Student: The target is an anti-sigma regulatory factor from Cyanophyceae: MPKHYHLSVNSDLNNLPKVLDWFQQLHPTRVAEQEWLECQIALAEGFTNAVSHAHQSLPPTTPIQLELGIELDHVEIRIWDQGPTFDLRQYLQHHPTFPSQDMGGGRGLLLINRIADNVQYRRIDNCQNCLSIVKYLSLNEPIH

The starting nanobody is: EVQLVESGGGLVQAGGSLRLSCVASGIGANLDYMAWYRQPPGNERDWVATIYYSLTLYADSVKGRFTVSRDNAKNTLYLQMNSLEPEDTATYYCWDGEYDIWGQGTLVTVSS

The predicted pose of the binder on its target:
């Protein structure tokens, strides 16, 4: 049965440990620990991007909504922000696969793109953006 | 560009200990997202441990025996390996997850 979870936190990097603890507690036993850590890293980078870049000009009390969908063969992480629109596809096309030392921001988006199987950033409801991170899972193999 | 150099491998008897080092150098080098892998003779490369900021994770086969740590002042990642077993014999590789860069490896041989 697919499972869906949510968490709402203020736009404050001090909430990162809470976000990561929430995600860790939801780790399904069928998913290898290394794969779950990669998803956790993608969540960390996405949350940090929402706080530090998308909400750069917004009050720290502006909420960030987090969603986690767990399916048999994949997970989807959704991070909702209230910042301005941003063309992620164009950004990824114009930047290298790995960051340079001169990049002040956006380094996390490059890492998310390397971790995830699919990454989309969409404008929804004319006032919100949703970063969708999809990772397909290698299920634990039977003994045989 | 970022480069990784492993050292500290060698021959050790079962039950012994070794500490591996991985020195990161080059513009932009940091230790924020690093891992250790190993490749046993004639086998595929296996994940050993990851460190991401304050988070650490270990493969089941090494939990309680291996510890990953870092010294940011020396730009060095460590793998402390205790209670070594012959099955730990492998070439050990350092990996930088931010840049997707590998070191050259250091050989660990555990004799019975």
């Amino acid at each position: 049965m697919p499972k869906h979870y949510h968490l709402s936190v203020n736009s404050d990097l001090n909430n990162l440990p809470k976000v990561l603890d929430w995600f860790q507690q939801l780790h399904p036993t069928r998913v290898a620990e290394q794969e779950w850590l990669e998803c956790q890293i993608a969540l960390a980078e996405g949350f940090t991007n929402a706080v530090s870049h998308a909400h750069q000009s917004l009050p720290p009390t502006t909420p960030i909504q987090l969603e986690l969908g767990i399916e048999l063969d994949h997970v989807e992480i959704r991070i909702w922000d209230q910042g301005p629109t941003f063309d992620l596809r164009q950004y990824l096309q114009h930047h290298p696969t790995f960051p340079s030392q001169d990049m002040g921001g956006g380094r996390g988006l490059l890492l998310i793109n390397r971790i995830a199987d699919n990454v989309q950033y969409r404008r929804i409801d004319n006032c919100q953006n949703c970063l969708s991170i999809v990772k397909y899972l290698s299920l634990n193999e039977p003994i045989h | 560009e970022v480069q990784l150099v492993e050292s500290g491998g060698g021959l050790v008897q079962a039950g012994g200990s070794l500490r591996l080092s991985c020195v990161a150098s080059g513009i932009g080098a940091n230790l924020d997202y690093m891992a250790w892998y190993r490749q046993p003779p004639g086998n595929e490369r296996d994940w050993v441990a990851t460190i991401y900021y304050s988070l650490t994770l270990y493969a089941d086969s090494v939990k309680g025996r291996f510890t990953v740590s870092r010294d940011n002042a020396k730009n060095t990642l460590y793998l402390q390996m205790n209670s070594l077993e012959p099955e730990d014999t492998a070439t050990y590789y350092c990996w930088d997850g931010e840049y997707d860069i590998w070191g050259q490896g250091t050989l660990v041989t555990v004799s019975s």

Tutor: All the structures and outcomes here are model predictions, and none has been checked by experiment.

Student: Numbering sequentially along each chain, what does the binder mutation Tyr52→Ile do?

Tutor: Tyr52, in CDR2, rests against the target's helical Ile41 and Ala44 and hydrogen-bonds to its Glu45. The variant ranks far lower, so the starting sequence remains the working design. The model finds no reliable pose, perhaps because isoleucine lacks both the broad ring and the hydroxyl.

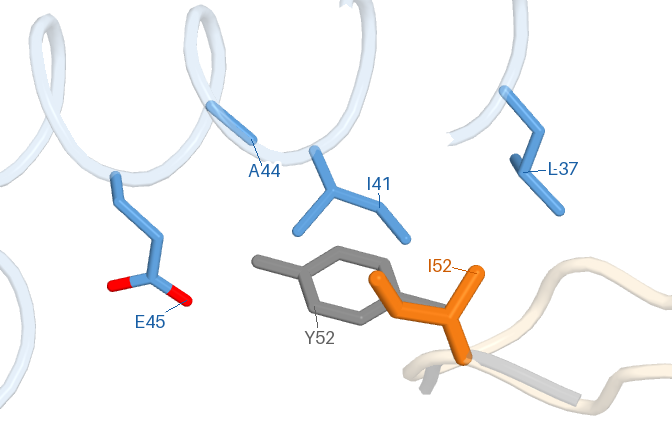
Tyr52→Ile on the earlier pose near target Ile41, Ala44 and Glu45, with the old side chain gray, the new one orange and target residues blue. Throughout, dashed lines are the polar contacts of just the one model drawn; the discussion ignores those that don't recur across predictions.

Student: And Leu55→Ala, also in CDR2?

Tutor: Leu55 only grazes target Leu20, Leu37 and Gln40. The calculation strongly disfavors alanine and cannot place the binder with confidence. Such light contacts hardly explain this, though leucine may shield a hydrophobic patch.

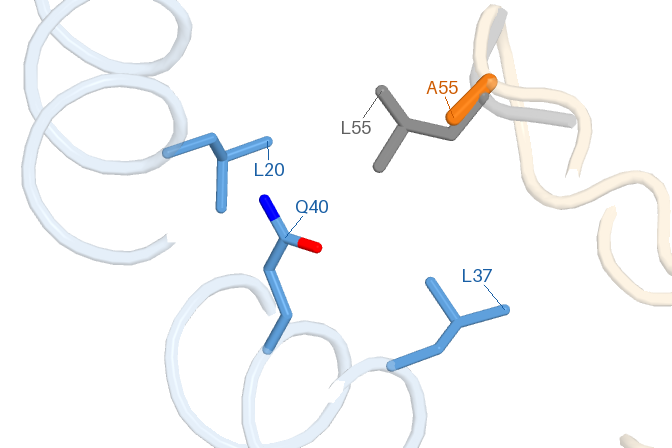
Leu55→Ala on the earlier pose, beside target Leu20, Leu37 and Gln40.

Student: What about Tyr52→Lys?

Tutor: This replaces the tyrosine that meets target Ile41, Ala44 and Glu45. It comes out far behind in the prediction, with no dependable pose. Lysine could pair with the glutamate, but charge apparently cannot stand in for the ring's fit.

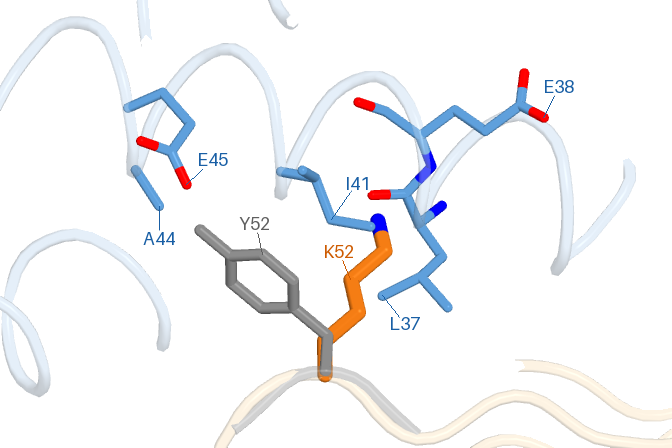
Tyr52→Lys on the earlier pose, near target Glu38, Ile41 and Glu45.

Student: Suppose Ile27→Leu, Tyr52→His and Asp100→Gly come together?

Tutor: Ile27 in CDR1 lies against target Gln101, Tyr52 meets the same helix as before, and Asp100 in CDR3 brushes target Arg114. The variant underperforms badly in silico, and its placement is uncertain. Losing Tyr52 is a plausible cause, but the mutations are not separated.

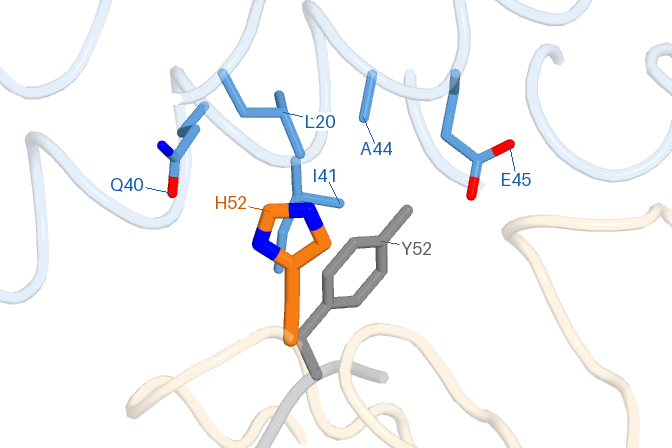
Tyr52→His with target Ile41, Ala44 and Glu45.

Student: How does Tyr33→Phe fare?

Tutor: Tyr33, in CDR1, presses on target Ile41 and Leu111. By the model, the variant is much less likely to bind, and no convincing pose emerges. Phenylalanine keeps the ring, so the hydroxyl seems to matter, although those nonpolar contacts do not show why.

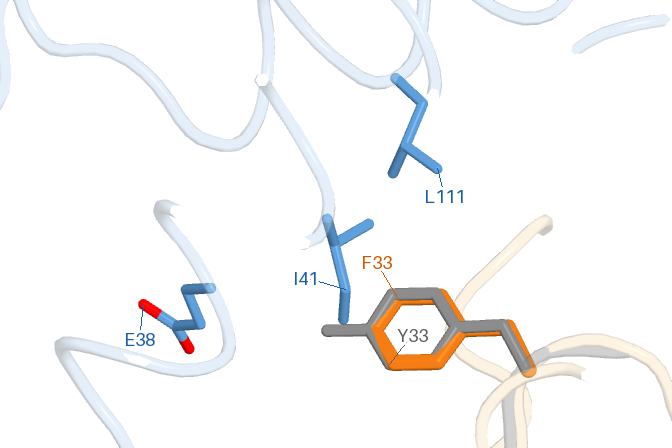
Tyr33→Phe on the earlier pose, near target Glu38, Ile41 and Leu111.

Student: What of Gly28→Ser, Asn30→Asp and Leu57→Tyr together?

Tutor: In CDR1, Gly28 skims target Gln101 and Asn30 skims target Arg107, while Leu57 in CDR2 sits against target Glu33 and Leu37. This variant ranks higher and becomes the working design. Ser28 now leans on Gln101, Asp30 has no stable partner, and Tyr57 keeps Leu37 while hydrogen-bonding to target Gln40. Either new contact may help, but no single mutation can take the credit.

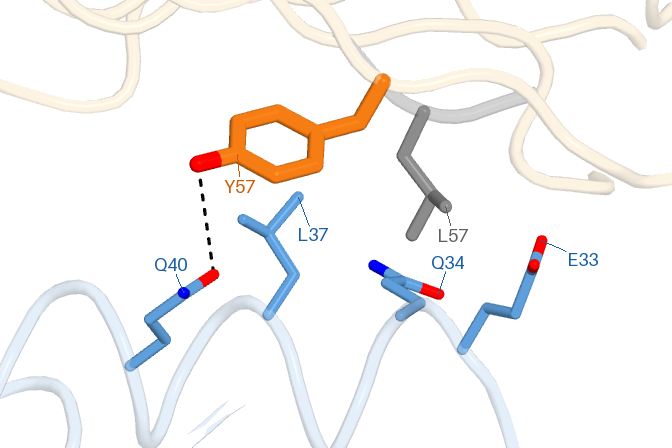
Leu57→Tyr with target Glu33, Leu37 and Gln40.

Student: And Tyr52→Lys on this background?

Tutor: It again removes the tyrosine that started out against target Ile41, Ala44 and Glu45. The variant falls far behind in the prediction and is set aside. No trustworthy pose appears, suggesting that the changes elsewhere cannot make up for the tyrosine.

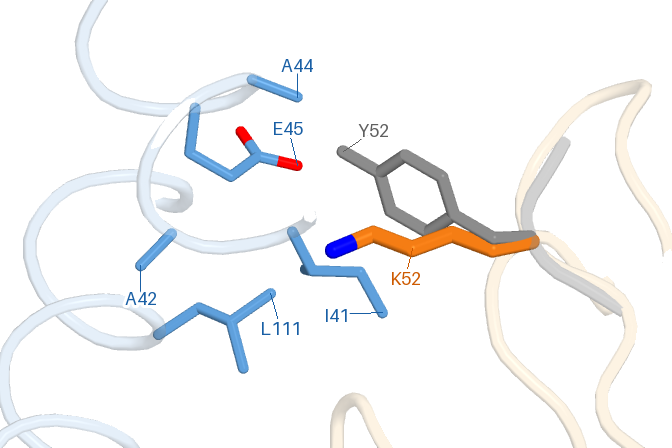
Tyr52→Lys on the earlier pose, beside target Ile41, Ala44, Glu45 and Leu111.

Student: What does Tyr53→Lys do next door?

Tutor: Tyr53 makes only glancing contact with target Glu45. The calculation favors lysine, which joins the working design. Lys53 forms a salt bridge with Glu45, and the backbone of binder Gly26 gains a hydrogen bond to target Gln101. A positive charge probably suits this acidic spot when it replaces a little-used ring.

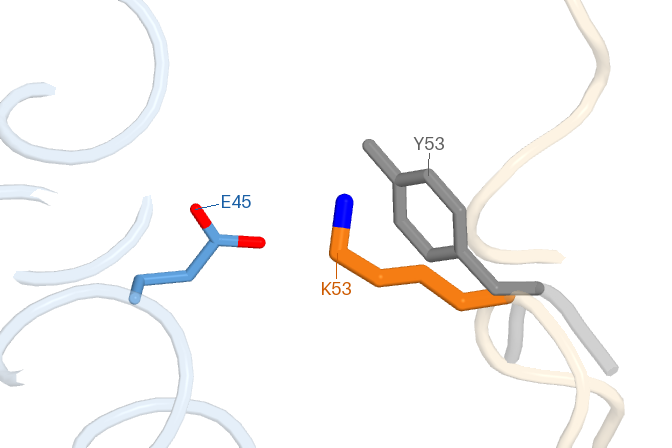
Tyr53→Lys beside target Glu45.

Student: How about Thr50→Ser?

Tutor: Thr50, in CDR2, rests on target Leu37. The variant ranks about level and is not kept. Lacking the methyl group, serine scarcely reaches Leu37. Binder Tyr33 trades its packing on target Leu111 for a hydrogen bond to target Glu38, and binder Asp32 comes near the like-charged target Glu45. These shifts may offset each other.

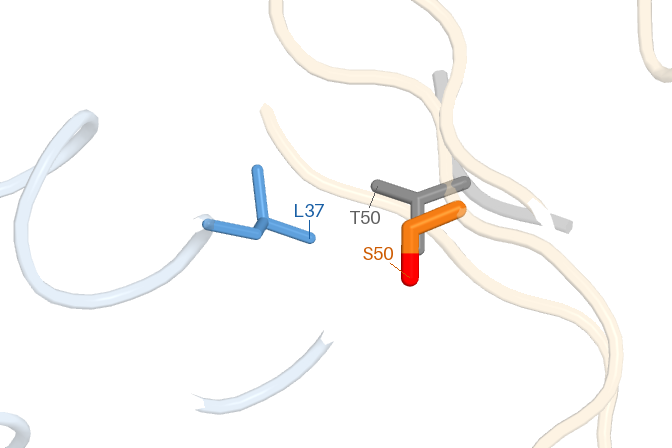
Thr50→Ser beside target Leu37.

Student: And Ile27→Ser, Thr50→Ala and Tyr58→Phe combined?

Tutor: At this stage Ile27 just brushes target Gln101, Thr50 lies on target Leu37, and Tyr58 in CDR2 grazes target Glu33. The prediction hardly moves, so the working design stands. Ser27 and Ala50 touch their partners lightly, and the Phe58 backbone hydrogen-bonds to Glu33. Binder Lys53 loses its salt bridge, while binder Asp60 no longer sits near Glu33, possibly balancing that loss by easing repulsion.

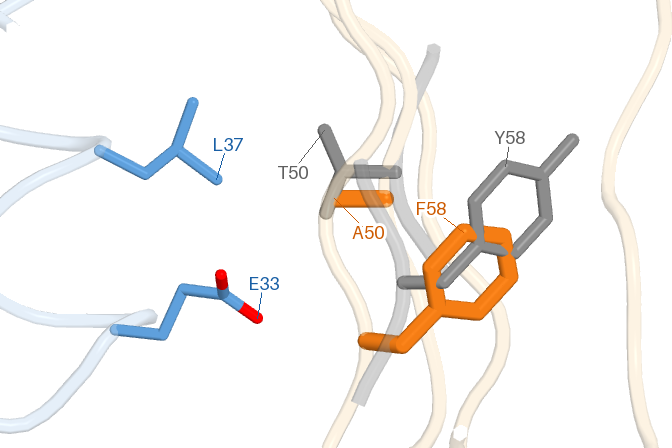
Thr50→Ala and Tyr58→Phe with target Glu33 and Leu37.

Student: What happens with Tyr99→Phe in CDR3?

Tutor: Tyr99 lies against Pro99 in a target loop. The calculation has no real preference, and tyrosine stays. Phenylalanine makes the same contact, so this hydroxyl looks dispensable. The salt bridge from binder Lys53 disappears here too, without evident cost.

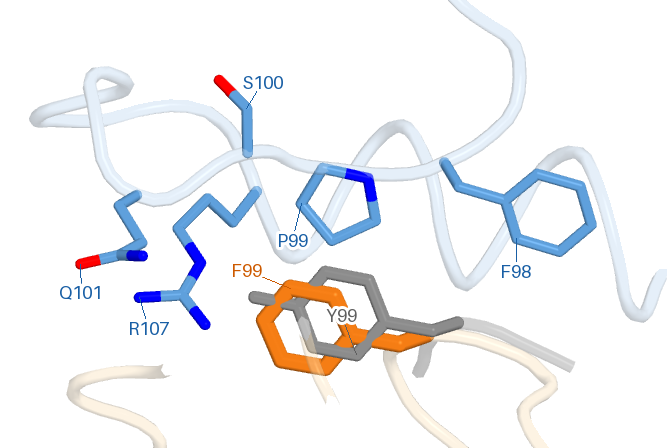
Tyr99→Phe near target Phe98, Pro99 and Ser100.

Student: And the neighboring Glu98→Phe?

Tutor: Binder Glu98 contacts target Pro99, forms a salt bridge with target Arg107, and hydrogen-bonds through its backbone to target Arg114. The variant outperforms the working design in silico and replaces it. Phe98 keeps the backbone bond and settles against target Glu45, Arg107 and Leu111. Elsewhere in the binder, Asp30 pairs with Arg107, Lys53 reaches target Leu16, and Gly26 loses its hydrogen bond. The ring likely covers nonpolar surface, including the stems of charged side chains, while Asp30 takes over the charge pairing.

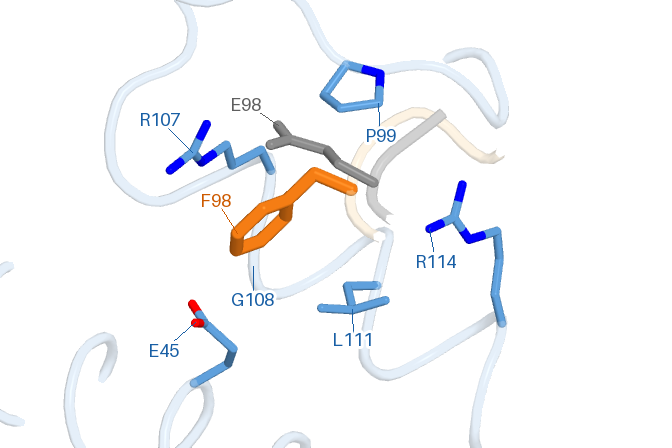
Glu98→Phe among target Glu45, Arg107, Leu111 and Arg114.

Student: What about Phe98→Leu?

Tutor: That removes the ring lying on target Glu45, Arg107 and Leu111. Leucine ranks lower, so phenylalanine is retained. The backbone bond to target Arg114 survives, but the packing is lost, as is that of binder Ile27 on target Gln101 and binder Lys53 on target Leu16. Hydrophobicity alone seems insufficient without the ring's size and shape.

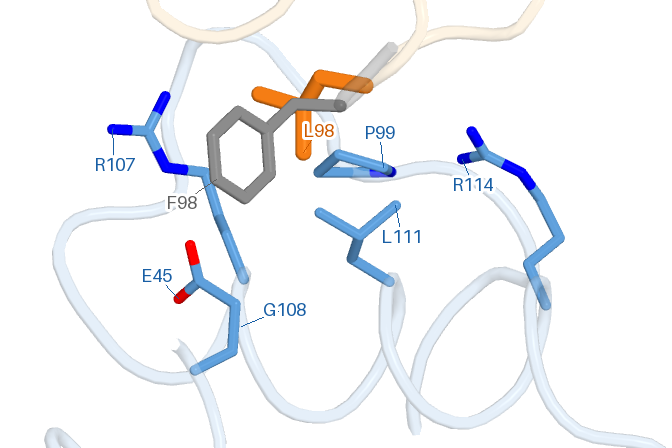
Phe98→Leu among target Glu45, Arg107, Leu111 and Arg114.

Student: How does Tyr57→Ile do?

Tutor: Tyr57 covers target Leu37 and hydrogen-bonds to target Gln40. By the model, the variant is more likely to bind, and it becomes the working design. Ile57 gives up that bond but fits against target Glu33, Gln34 and Leu37, and binder Asp60 is no longer close to Glu33. Its branched shape may suit this helix better, and reduced repulsion could contribute.

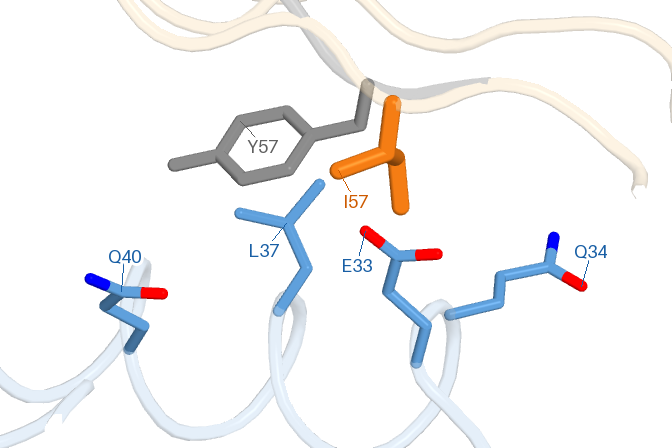
Tyr57→Ile with target Glu33, Gln34, Leu37 and Gln40.

Student: And Ile27→Gln?

Tutor: Ile27 now only skims target Ser100. The variant comes out about even in the prediction and is not carried forward. Gln27 and binder Ser28 both lean on target Gln101, and Ser28 hydrogen-bonds to its backbone. Contacts with this loop may be too exposed to add much.

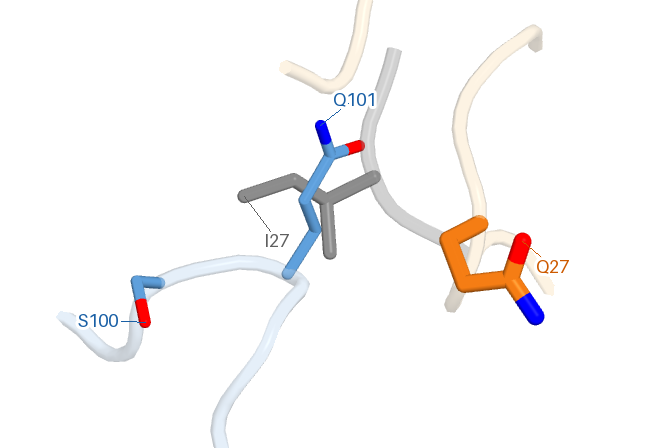
Ile27→Gln near target Ser100 and Gln101.

Student: Which design is best overall?

Tutor: The one carrying Gly28→Ser, Asn30→Asp, Tyr53→Lys, Leu57→Ile and Glu98→Phe ranks far above the start, with a confidently predicted interface. Its sequence is: EVQLVESGGGLVQAGGSLRLSCVASGISADLDYMAWYRQPPGNERDWVATIYKSLTIYADSVKGRFTVSRDNAKNTLYLQMNSLEPEDTATYYCWDGFYDIWGQGTLVTVSS

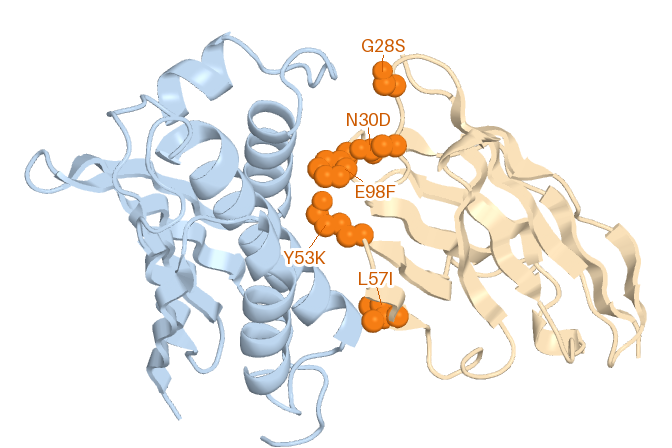
The final complex, with the target pale blue, the binder pale orange and side chains that differ from the start as orange spheres.

Student: What does this target want from a binder?

Tutor: The predictions favor aromatic rings against its helices: binder Tyr52 on Ile41 and Ala44 with a hydrogen bond to Glu45, Tyr33 on Ile41 and Leu111, and Phe98 on Glu45, Arg107 and Leu111. Beside these they favor aliphatic side chains, with binder Leu55 on target Leu20 and Gln40, and Ile57 on target Glu33, Gln34 and Leu37. Lysine suits binder position 53, though it ends up against target Leu16 without its salt bridge.

Around this core, the favored design pairs binder Asp30 and Asp32 with target Arg107, and its CDR3 backbone with target Arg114. Framework Tyr37 and Trp47 meet target Gln34, and framework Lys63 pairs with target Glu33.

Binder positions 27, 50, 58 and 99 tolerate some change without gain. The predictions argue against replacing Tyr52, removing the Tyr33 hydroxyl, trimming Leu55 to alanine, or exchanging the Phe98 ring for leucine.